Interviewer: The target is uridine kinase from Propionibacteriaceae, with this sequence: MACTVVLLAGPSGSGKSRLTRQLGVPQLRLDDFYRDGDDPGLPVIRSMVDWDDIASWSLDAAVTALCSLVEHGSARTPRYNLSTSRAEGTRPVITDGSPVILAEGIFAPDLLEPCRRAGLRVLPIWLDRSRDVNFVRRLRRDLHQHRKAPAVLVRRGLALRRSETAIRNRAVALGFQPCGMRRARADIGELLEQVGSRS

The starting nanobody, numbered sequentially rather than by an antibody scheme, is: QVQLVESGGALVQPGGSLRLSCAASGFTSRNSIMRWYRQAPGKEREWVAGINQRTGEIKYEDSVKGRFTISRDDARNTVYLQMNSLKPEDTAVYYCAKLLFRGGRIVGMYWGQGTQVTVSS

In silico complex, binder last:
């Protein structure tokens, strides 16, 4: 009956998506909890929505979904379309008895205290980049994407490089443990091994 | 020619009430949000409340919930901010803003000139 919520954060190119796919555990996509783009309370800076501000994102809805997953084995979550900046329907997330639920996203650090206050067992991981590996992954991704990013995304991309250290430092201050991929797999694997007898 | 005009700012005692108005003219877009912001001396401008003109959805900043109420009069193209239980920390210039949307993207943002609210004994 013990179920642990793994809160997973880390910079782009750290391998979060690969880790998530390889583990095969139930996942709550935190990106699905953004508010709609015409929400009258969205943070606005320089006439643009500030999607990096926690006010752009529905913390209470995410905590509620995690509680439902742990208590009931399921939750219905928004299906957010990043291209339209709007939730377009919902989808089910089902734990199917897993001892681990993975919640990954930029706002995962903001969930740690609320989840603990709600009585959830939490493992908070900041997945660090390998300096050399992340450089190669980033270069490969950029070469595969022939995109004309909107001016907002280009400006945000430059600012994000500087802010990644600040985001990491904040996550650590909130209680996230930085580690590499090997350690992250080992820690989550221990949680998977702790479910009763394995046959 | 588009214009937003705030009115109703005054000097009031702590615990008092005040109603601000924001009259909009010259706008033709139906997909918009009206917002109130405030800026205290020496501080950055902050969002206070907003109403989505298309859907009627309303949101408030946490420090004003339960004390401030945003409302609208569509016939007069006017948005109001009723401020109750006023505190000295509510002292600020209050600004009205109108955000024009297409889908989930802001395509225009317009400001009024502001109205001064002072809460003092």
């Amino acid at each position: 009956m013990a179920c642990t919520v793994v809160l997973l954060a880390g910079p782009s190119g750290s391998g979060k998506s690969r880790l998530t796919r390889q583990l095969g555990v139930p996942q709550l996509r935190l990106d699905d909890f953004y508010r709609d783009g015409d929400d009258p309370g969205l943070p606005v800076i320089r006439s643009m929505v500030d999607w990096d501000d926690i006010a752009s994102w529905s913390l209470d809805a995410a905590v509620t979904a995690l509680c439902s997953l742990v208590e009931h084995g399921s939750a219905r979550t928004p299906r957010y379309n990043l291209s339209t900046s709007r939730a377009e329907g919902t989808r089910p997330v089902i734990t199917d008895g897993s001892p681990v639920i993975l919640a990954e996203g930029i706002f995962a650090p903001d969930l740690l205290e609320p989840c603990r206050r709600a009585g959830l067992r939490v493992l908070p991981i900041w997945l660090d980049r390998s300096r050399d590996v992340n450089f190669v992954r980033r270069l490969r991704r950029d070469l595969h994407q022939h995109r004309k990013a909107p001016a907002v995304l280009v400006r945000r991309g430059l600012a994000l490089r500087r802010s990644e250290t600040a985001i990491r430092n904040r996550a650590v201050a909130l209680g996230f443990q930085p580690c590499g991929m090997r350690r992250a797999r080992a820690d989550i694997g221990e949680l998977l091994e702790q479910v009763g007898s394995r046959s | 020619q588009v214009q937003l005009v705030e009115s109703g700012g005054a000097l009031v005692q702590p615990g008092g009430s005040l109603r601000l108005s924001c009259a909009a003219s010259g706008f033709t877009s139906r997909n918009s949000i009206m917002r109130w912001y405030r800026q205290a001396p020496g501080k950055e401008r902050e969002w206070v409340a907003g109403i989505n003109q298309r859907t009627g959805e309303i949101k408030y900043e946490d420090s004003v919930k339960g004390r401030f109420t945003i409302s609208r009069d569509d016939a007069r193209n006017t948005v109001y901010l009723q401020m109750n239980s006023l505190k000295p920390e509510d002292t600020a210039v209050y600004y009205c803003a109108k955000l024009l949307f297409r889908g989930g993207r802001i395509v225009g943002m317009y400001w009024g000139q502001g109205t001064q609210v002072t809460v003092s004994s």

Every structure and binding outcome we discuss comes from computation, not experiment.

Is it true, as my colleague thinks, that the Ile51→Thr/Glu57→Arg variant binds more poorly than the starting design?

Designer: Yes, it is predicted to bind far more poorly. In the starting binder's CDR2, Ile51 grazes target Pro40, while Glu57 rests on that proline, close to the like charge of target Asp39. Arginine might seem a better neighbour for an aspartate, but the variant has no reliable placement on the target, so its contacts cannot explain the loss.

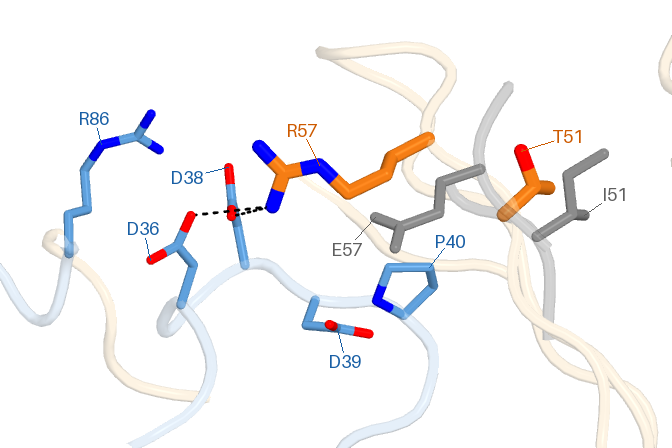
Ile51→Thr/Glu57→Arg, with old side chains in gray, new ones in orange, and target residues including Asp38, Asp39 and Pro40 in blue. The close-ups each come from a single predicted structure, whose polar contacts are dashed; the text goes by what most predictions agree on, which may be fewer bonds.

Interviewer: With Gly50→Lys/Ile106→Val, would the binder hold on more firmly?

Designer: No, far less firmly in the prediction, with no convincing bound arrangement. Binder Gly50, in CDR2, lies just within reach of target Pro40, and Ile106, in CDR3, nestles against target Val44, Met48 and Val49. Lysine may crowd the first spot while valine underfills the second, but the pair doesn't separate those effects.

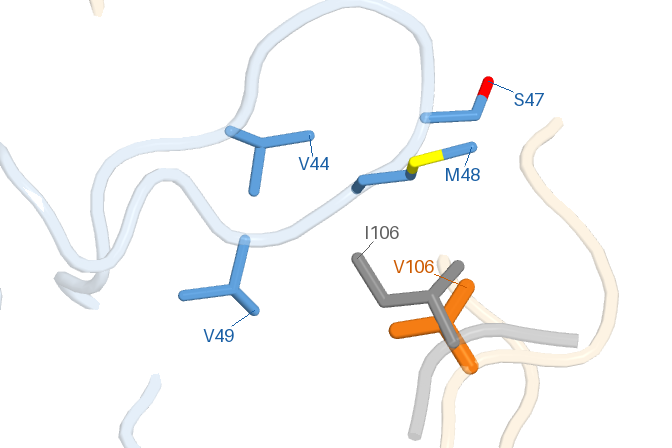
Ile106→Val, overlaid on the earlier design's pose, with target Val44, Ser47, Met48 and Val49.

Interviewer: Is Arg35→Tyr/Glu57→Phe deleterious to binding?

Designer: Yes, it is predicted to be severely deleterious, and no dependable complex emerges. The binder's Arg35, in CDR1, hydrogen-bonds to the backbone of target Pro40 and Leu42, which tyrosine probably cannot reproduce. Phenylalanine also puts a rigid ring where Glu57 meets that proline. Either could be responsible.

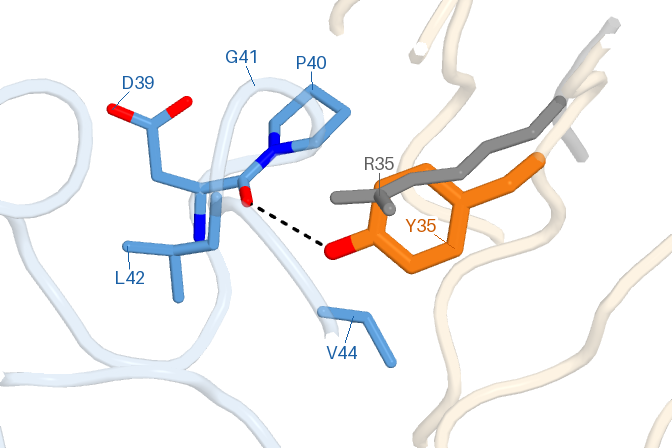
Arg35→Tyr, with target Pro40, Gly41, Leu42 and their neighbours.

Interviewer: Is the Gly103→Asn variant a stronger binder?

Designer: Yes, it is predicted to be stronger, and it becomes the best design so far. This CDR3 glycine has no consistent contact with the target, whereas asparagine brushes target Thr84. So light a touch hardly explains the gain, though replacing a flexible glycine may steady the binder's loop.

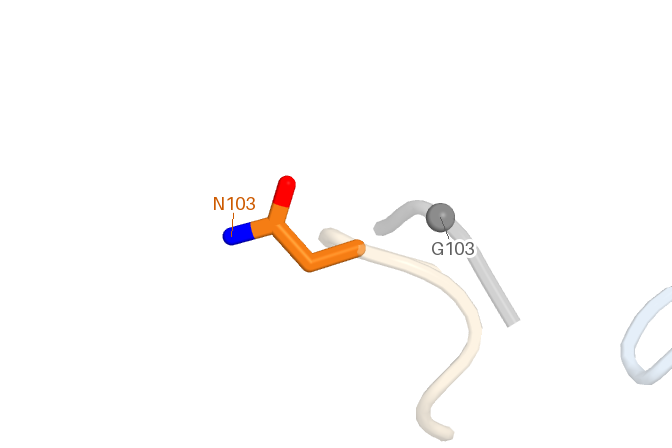
Gly103→Asn, with no target residue near enough to be drawn.

Interviewer: True or false: adding Gly50→Ile/Glu57→Val makes that design bind less tightly.

Designer: True, modelled binding is much weaker, and the binder's position becomes uncertain. Both original residues border target Pro40, the glycine only faintly. Two side chains that branch near the backbone may be hard to accommodate there, although I can't blame either one alone.

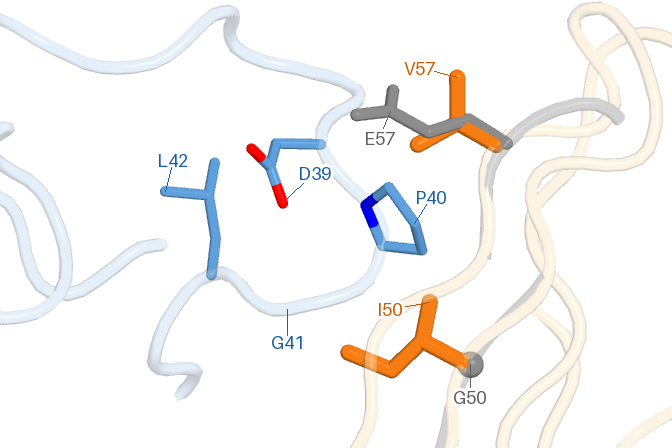
Gly50→Ile/Glu57→Val, overlaid on the earlier design's pose, with target Asp39, Pro40, Gly41 and Leu42.

Interviewer: My colleague expects Glu57→Tyr alone to bind more poorly than the best design so far. Do you agree?

Designer: Yes, predicted binding falls sharply. Tyrosine removes the charge that glutamate holds near target Asp39, yet the contact with target Pro40 gives way to no credible docking at all. Removing that repulsion is evidently not enough, and I suspect the aromatic ring is too bulky for the space.

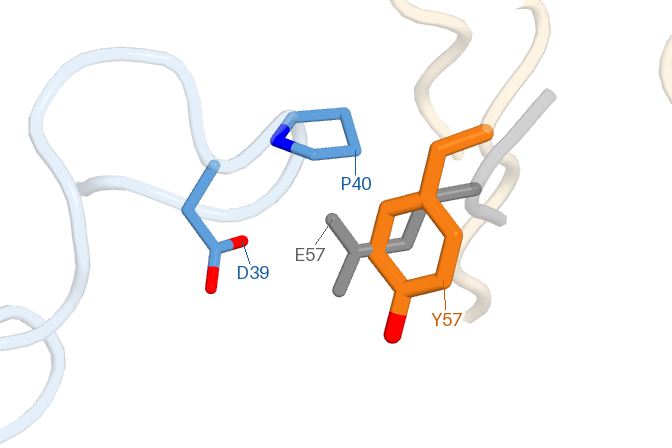
Glu57→Tyr, with target Asp39 and Pro40.

Interviewer: Would Ile58→Thr give a firmer hold?

Designer: No, the computed hold is about as firm as before. Either side chain at this CDR2 position only skims target Pro40, which may be why a smaller, more polar residue matters little. Ile58 stays.

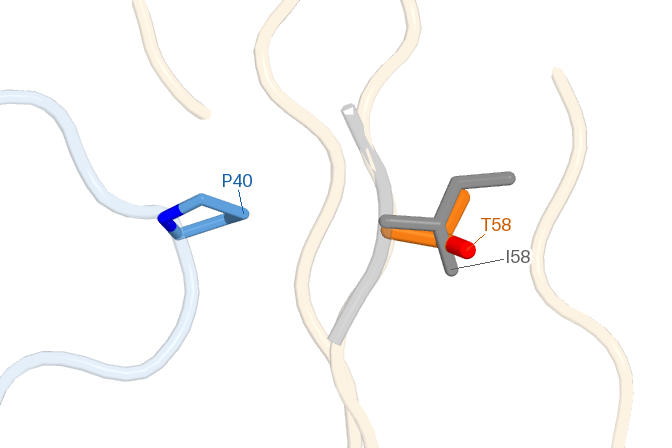
Ile58→Thr, with target Pro40.

Interviewer: Does Ile33→Arg/Met109→Val harm binding?

Designer: Yes, the predicted harm is large, leaving no trustworthy binding mode. Ile33 in the binder's CDR1 lies against target Asp38 and Pro40, and Met109 in CDR3 against target Val44 and Ser47. Arginine could in principle pair with the aspartate but may spoil the close fit, while valine lacks methionine's reach. Their shares of the loss are unknown.

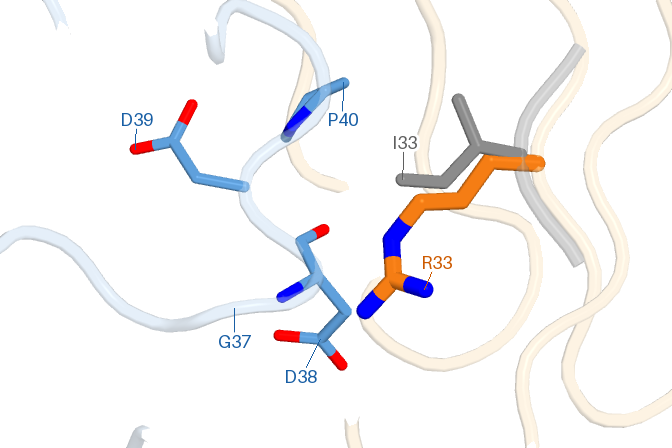
Ile33→Arg, overlaid on the earlier design's pose, with target Gly37, Asp38, Asp39 and Pro40.

Interviewer: Does Glu57→Leu/Phe101→Leu make a stronger binder?

Designer: Yes, stronger by prediction, and both substitutions join Asn103 in the best design so far. Leu57 keeps the packing on target Pro40 without a negative charge beside target Asp39. It is smaller than tyrosine and branches farther out than valine, so it plausibly fits the proline's nonpolar ring better. In CDR3, Leu101 leans on target Asp38, as phenylalanine does. Position 57 offers the clearer rationale, but neither substitution is tested alone.

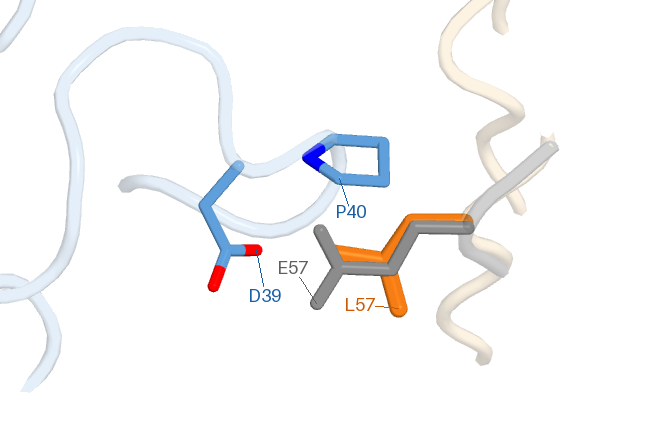
Glu57→Leu, with target Asp39 and Pro40.

Interviewer: True or false: Met109→Leu loosens binding relative to that design.

Designer: True, it is expected to bind less tightly. Methionine touches both Val44 and Ser47 on the target, while leucine keeps only the serine. The longer, more flexible chain seems necessary to reach the hydrophobic valine, so Met109 remains.

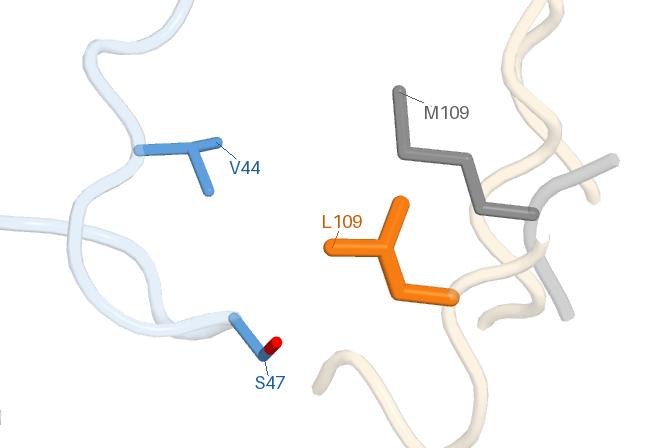
Met109→Leu, with target Val44 and Ser47.

Interviewer: My colleague thinks Ile106→Val on its own weakens binding. What is your view?

Designer: The prediction agrees with your colleague. In the best design so far, Ile106 sits against target Val44, Ser47 and Met48. Valine loses those contacts and meets target Val49 instead. Being one carbon smaller, it apparently covers this largely hydrophobic patch less well, and isoleucine is kept.

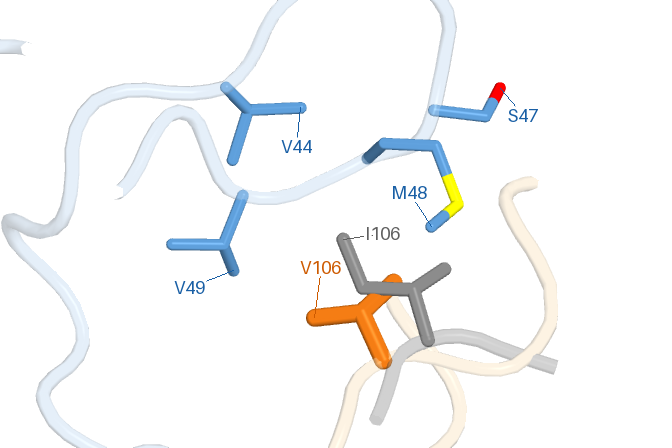
Ile106→Val, with target Val44, Ser47, Met48 and Val49.

Interviewer: Would the binder grip more firmly with Gly50→Leu/Ile106→Asn?

Designer: No, the modelled grip is far weaker, with no well-defined complex. Asparagine brings a polar amide to the patch around target Val44 and Met48, while leucine adds bulk beside target Pro40. Lysine, isoleucine and leucine at binder position 50 all accompany large losses, but always alongside another substitution, so crowding remains an inference.

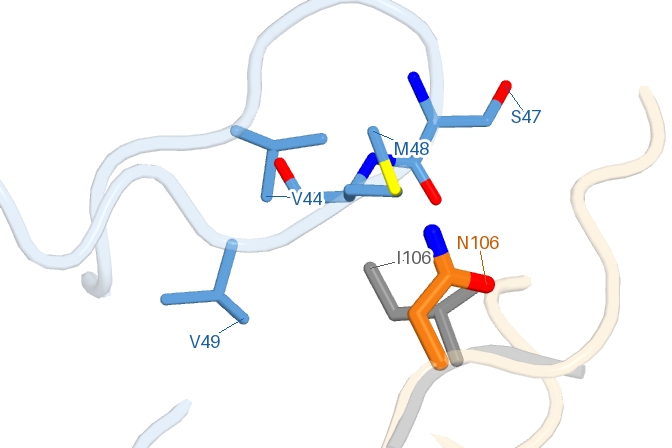
Ile106→Asn, overlaid on the earlier design's pose, with target Val44, Ser47, Met48 and Val49.

Interviewer: Is Gly104→Asn deleterious?

Designer: No, it is predicted to be advantageous, and it is carried forward. This CDR3 glycine makes only glancing contact with target Gly37, Thr84 and Ser85. Asparagine settles against target Gly37 and Asp38 and hydrogen-bonds to the backbone of Ser85. Its short polar side chain seems well suited to spanning the target's loop and the nearby strand.

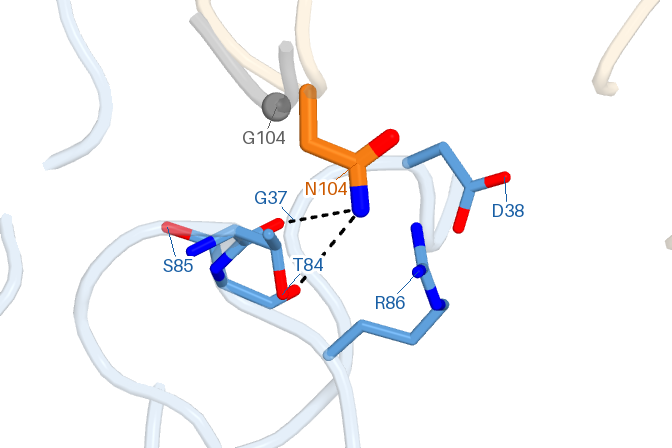
Gly104→Asn, with target Gly37, Asp38, Thr84, Ser85 and Arg86.

Interviewer: Is the Ser29→Phe/Gln53→Glu variant of that design a stronger binder?

Designer: No, it is computed to be much weaker and cannot be placed with confidence. Neither Ser29 in CDR1 nor Gln53 in CDR2 consistently touches the target, so direct contacts don't explain this. Altered loop shape, or extra negative charge near an acidic target loop, is only a guess.

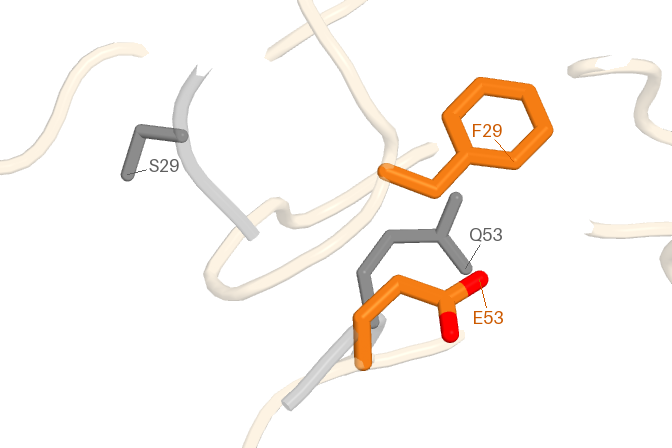
Ser29→Phe/Gln53→Glu, overlaid on the earlier design's pose, with no target residue near enough to be drawn.

Interviewer: True or false: with Arg35→Lys, the binder holds less tightly than the best design so far.

Designer: False, predicted binding is roughly equal. Lysine preserves the hydrogen bond to the backbone of target Leu42, and trades the one to target Pro40 for packing. Another long, positive hydrogen-bond donor appears to serve, but with no clear gain, arginine stays.

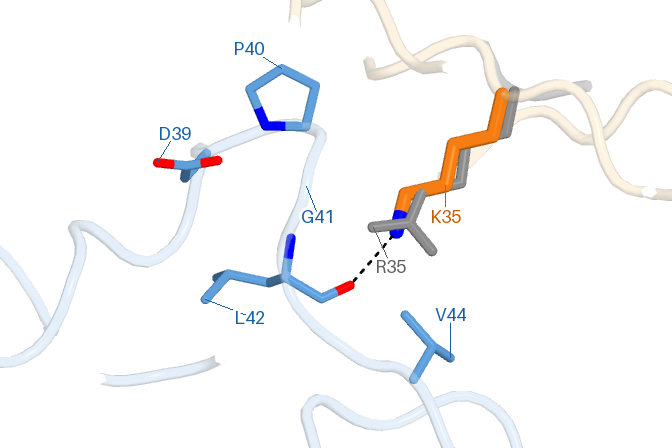
Arg35→Lys, with target Pro40, Gly41, Leu42 and their neighbours.

Interviewer: Is my colleague right that Arg35→Glu in the binder gives poorer binding?

Designer: Yes, far poorer in the prediction, with no reliable docking. Glutamate cannot donate the hydrogen bonds that arginine offers the backbone of target Pro40 and Leu42, and it brings negative charge toward an already acidic loop. Together with the lysine result, that suggests this position needs a positive donor.

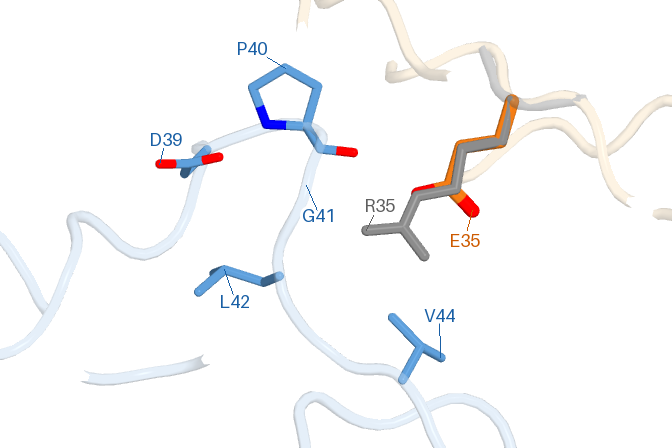
Arg35→Glu, overlaid on the earlier design's pose, with target Pro40, Gly41, Leu42 and their neighbours.

Interviewer: With Ile51→Leu, would the hold be firmer?

Designer: No, it is expected to be about the same. Both residues make only marginal contact with target Pro40, and their similar size and hydrophobicity probably leave CDR2 undisturbed. Ile51 is retained.

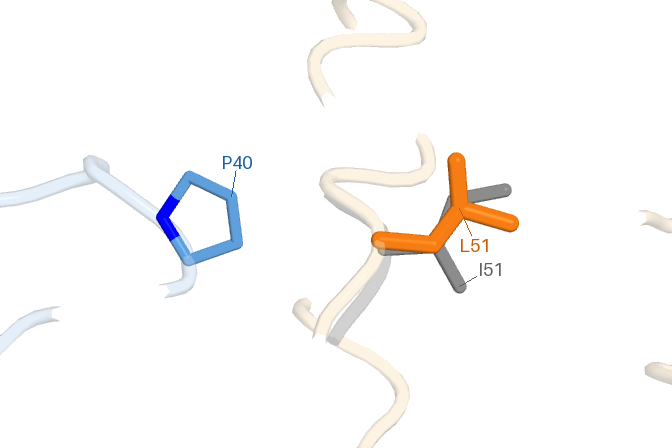
Ile51→Leu, with target Pro40.

Interviewer: Is Ile33→Lys/Met109→Ser detrimental to binding?

Designer: Yes, the predicted loss is large, and no convincing complex remains. Lysine puts a long, charged chain where isoleucine fits against target Asp38 and Pro40, and serine is probably too short to reach target Val44. Since even leucine at 109 weakens predicted binding, serine plausibly contributes, but the two effects aren't separated.

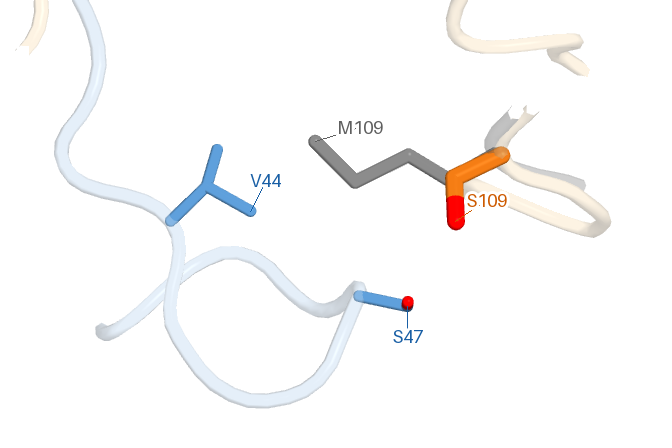
Met109→Ser, overlaid on the earlier design's pose, with target Val44 and Ser47.

Interviewer: Which design ranks best overall?

Designer: The one carrying Glu57→Leu/Phe101→Leu/Gly103→Asn/Gly104→Asn. It is predicted to bind far better than the starting design, with moderate confidence in the modelled interface. Its sequence is: QVQLVESGGALVQPGGSLRLSCAASGFTSRNSIMRWYRQAPGKEREWVAGINQRTGLIKYEDSVKGRFTISRDDARNTVYLQMNSLKPEDTAVYYCAKLLLRNNRIVGMYWGQGTQVTVSS

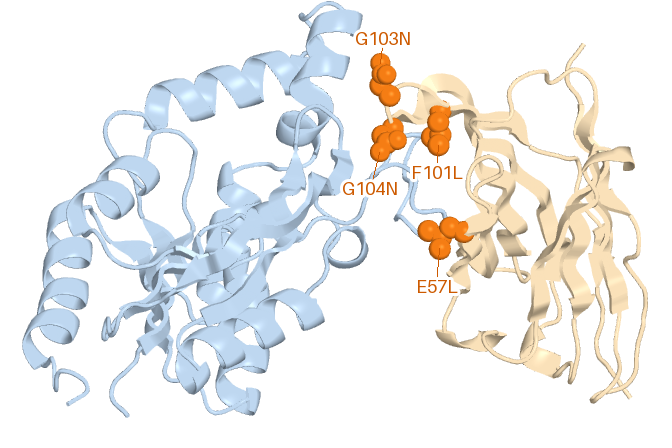
The whole final complex, with the target in pale blue, the binder in pale orange, and side chains that differ from the start as orange spheres.

Interviewer: So what does this target want from a binder?

Designer: The predictions favor a close fit around the target loop from Gly37 to Leu42. Binder Ile33 and Leu57 give target Pro40 aliphatic partners, Leu101 rests on target Asp38, and framework Trp47 covers target Gly41. Binder position 35 favors arginine or lysine to bond with the loop's backbone. The loop's acids find polar partners too: target Asp38 takes a hydrogen bond from binder Asn52 and a salt bridge from Arg54, while target Asp39 pairs with binder Lys59, despite the target's own Arg35 nearby.

In CDR3, the predictions favor hydrophobic side chains with enough reach, Ile106 and Met109, against the target stretch from Val44 to Val49. They also favor asparagine at 104, bonding to the backbone of target Ser85, and at 103, for less obvious reasons. Binder positions 51 and 58 tolerate leucine and threonine respectively.

They argue against an acid at binder position 35, tyrosine at 57, and shorter side chains at 106 or 109. Bulk at 50 and positive charge at 33 also look best avoided, although that evidence comes only from paired substitutions.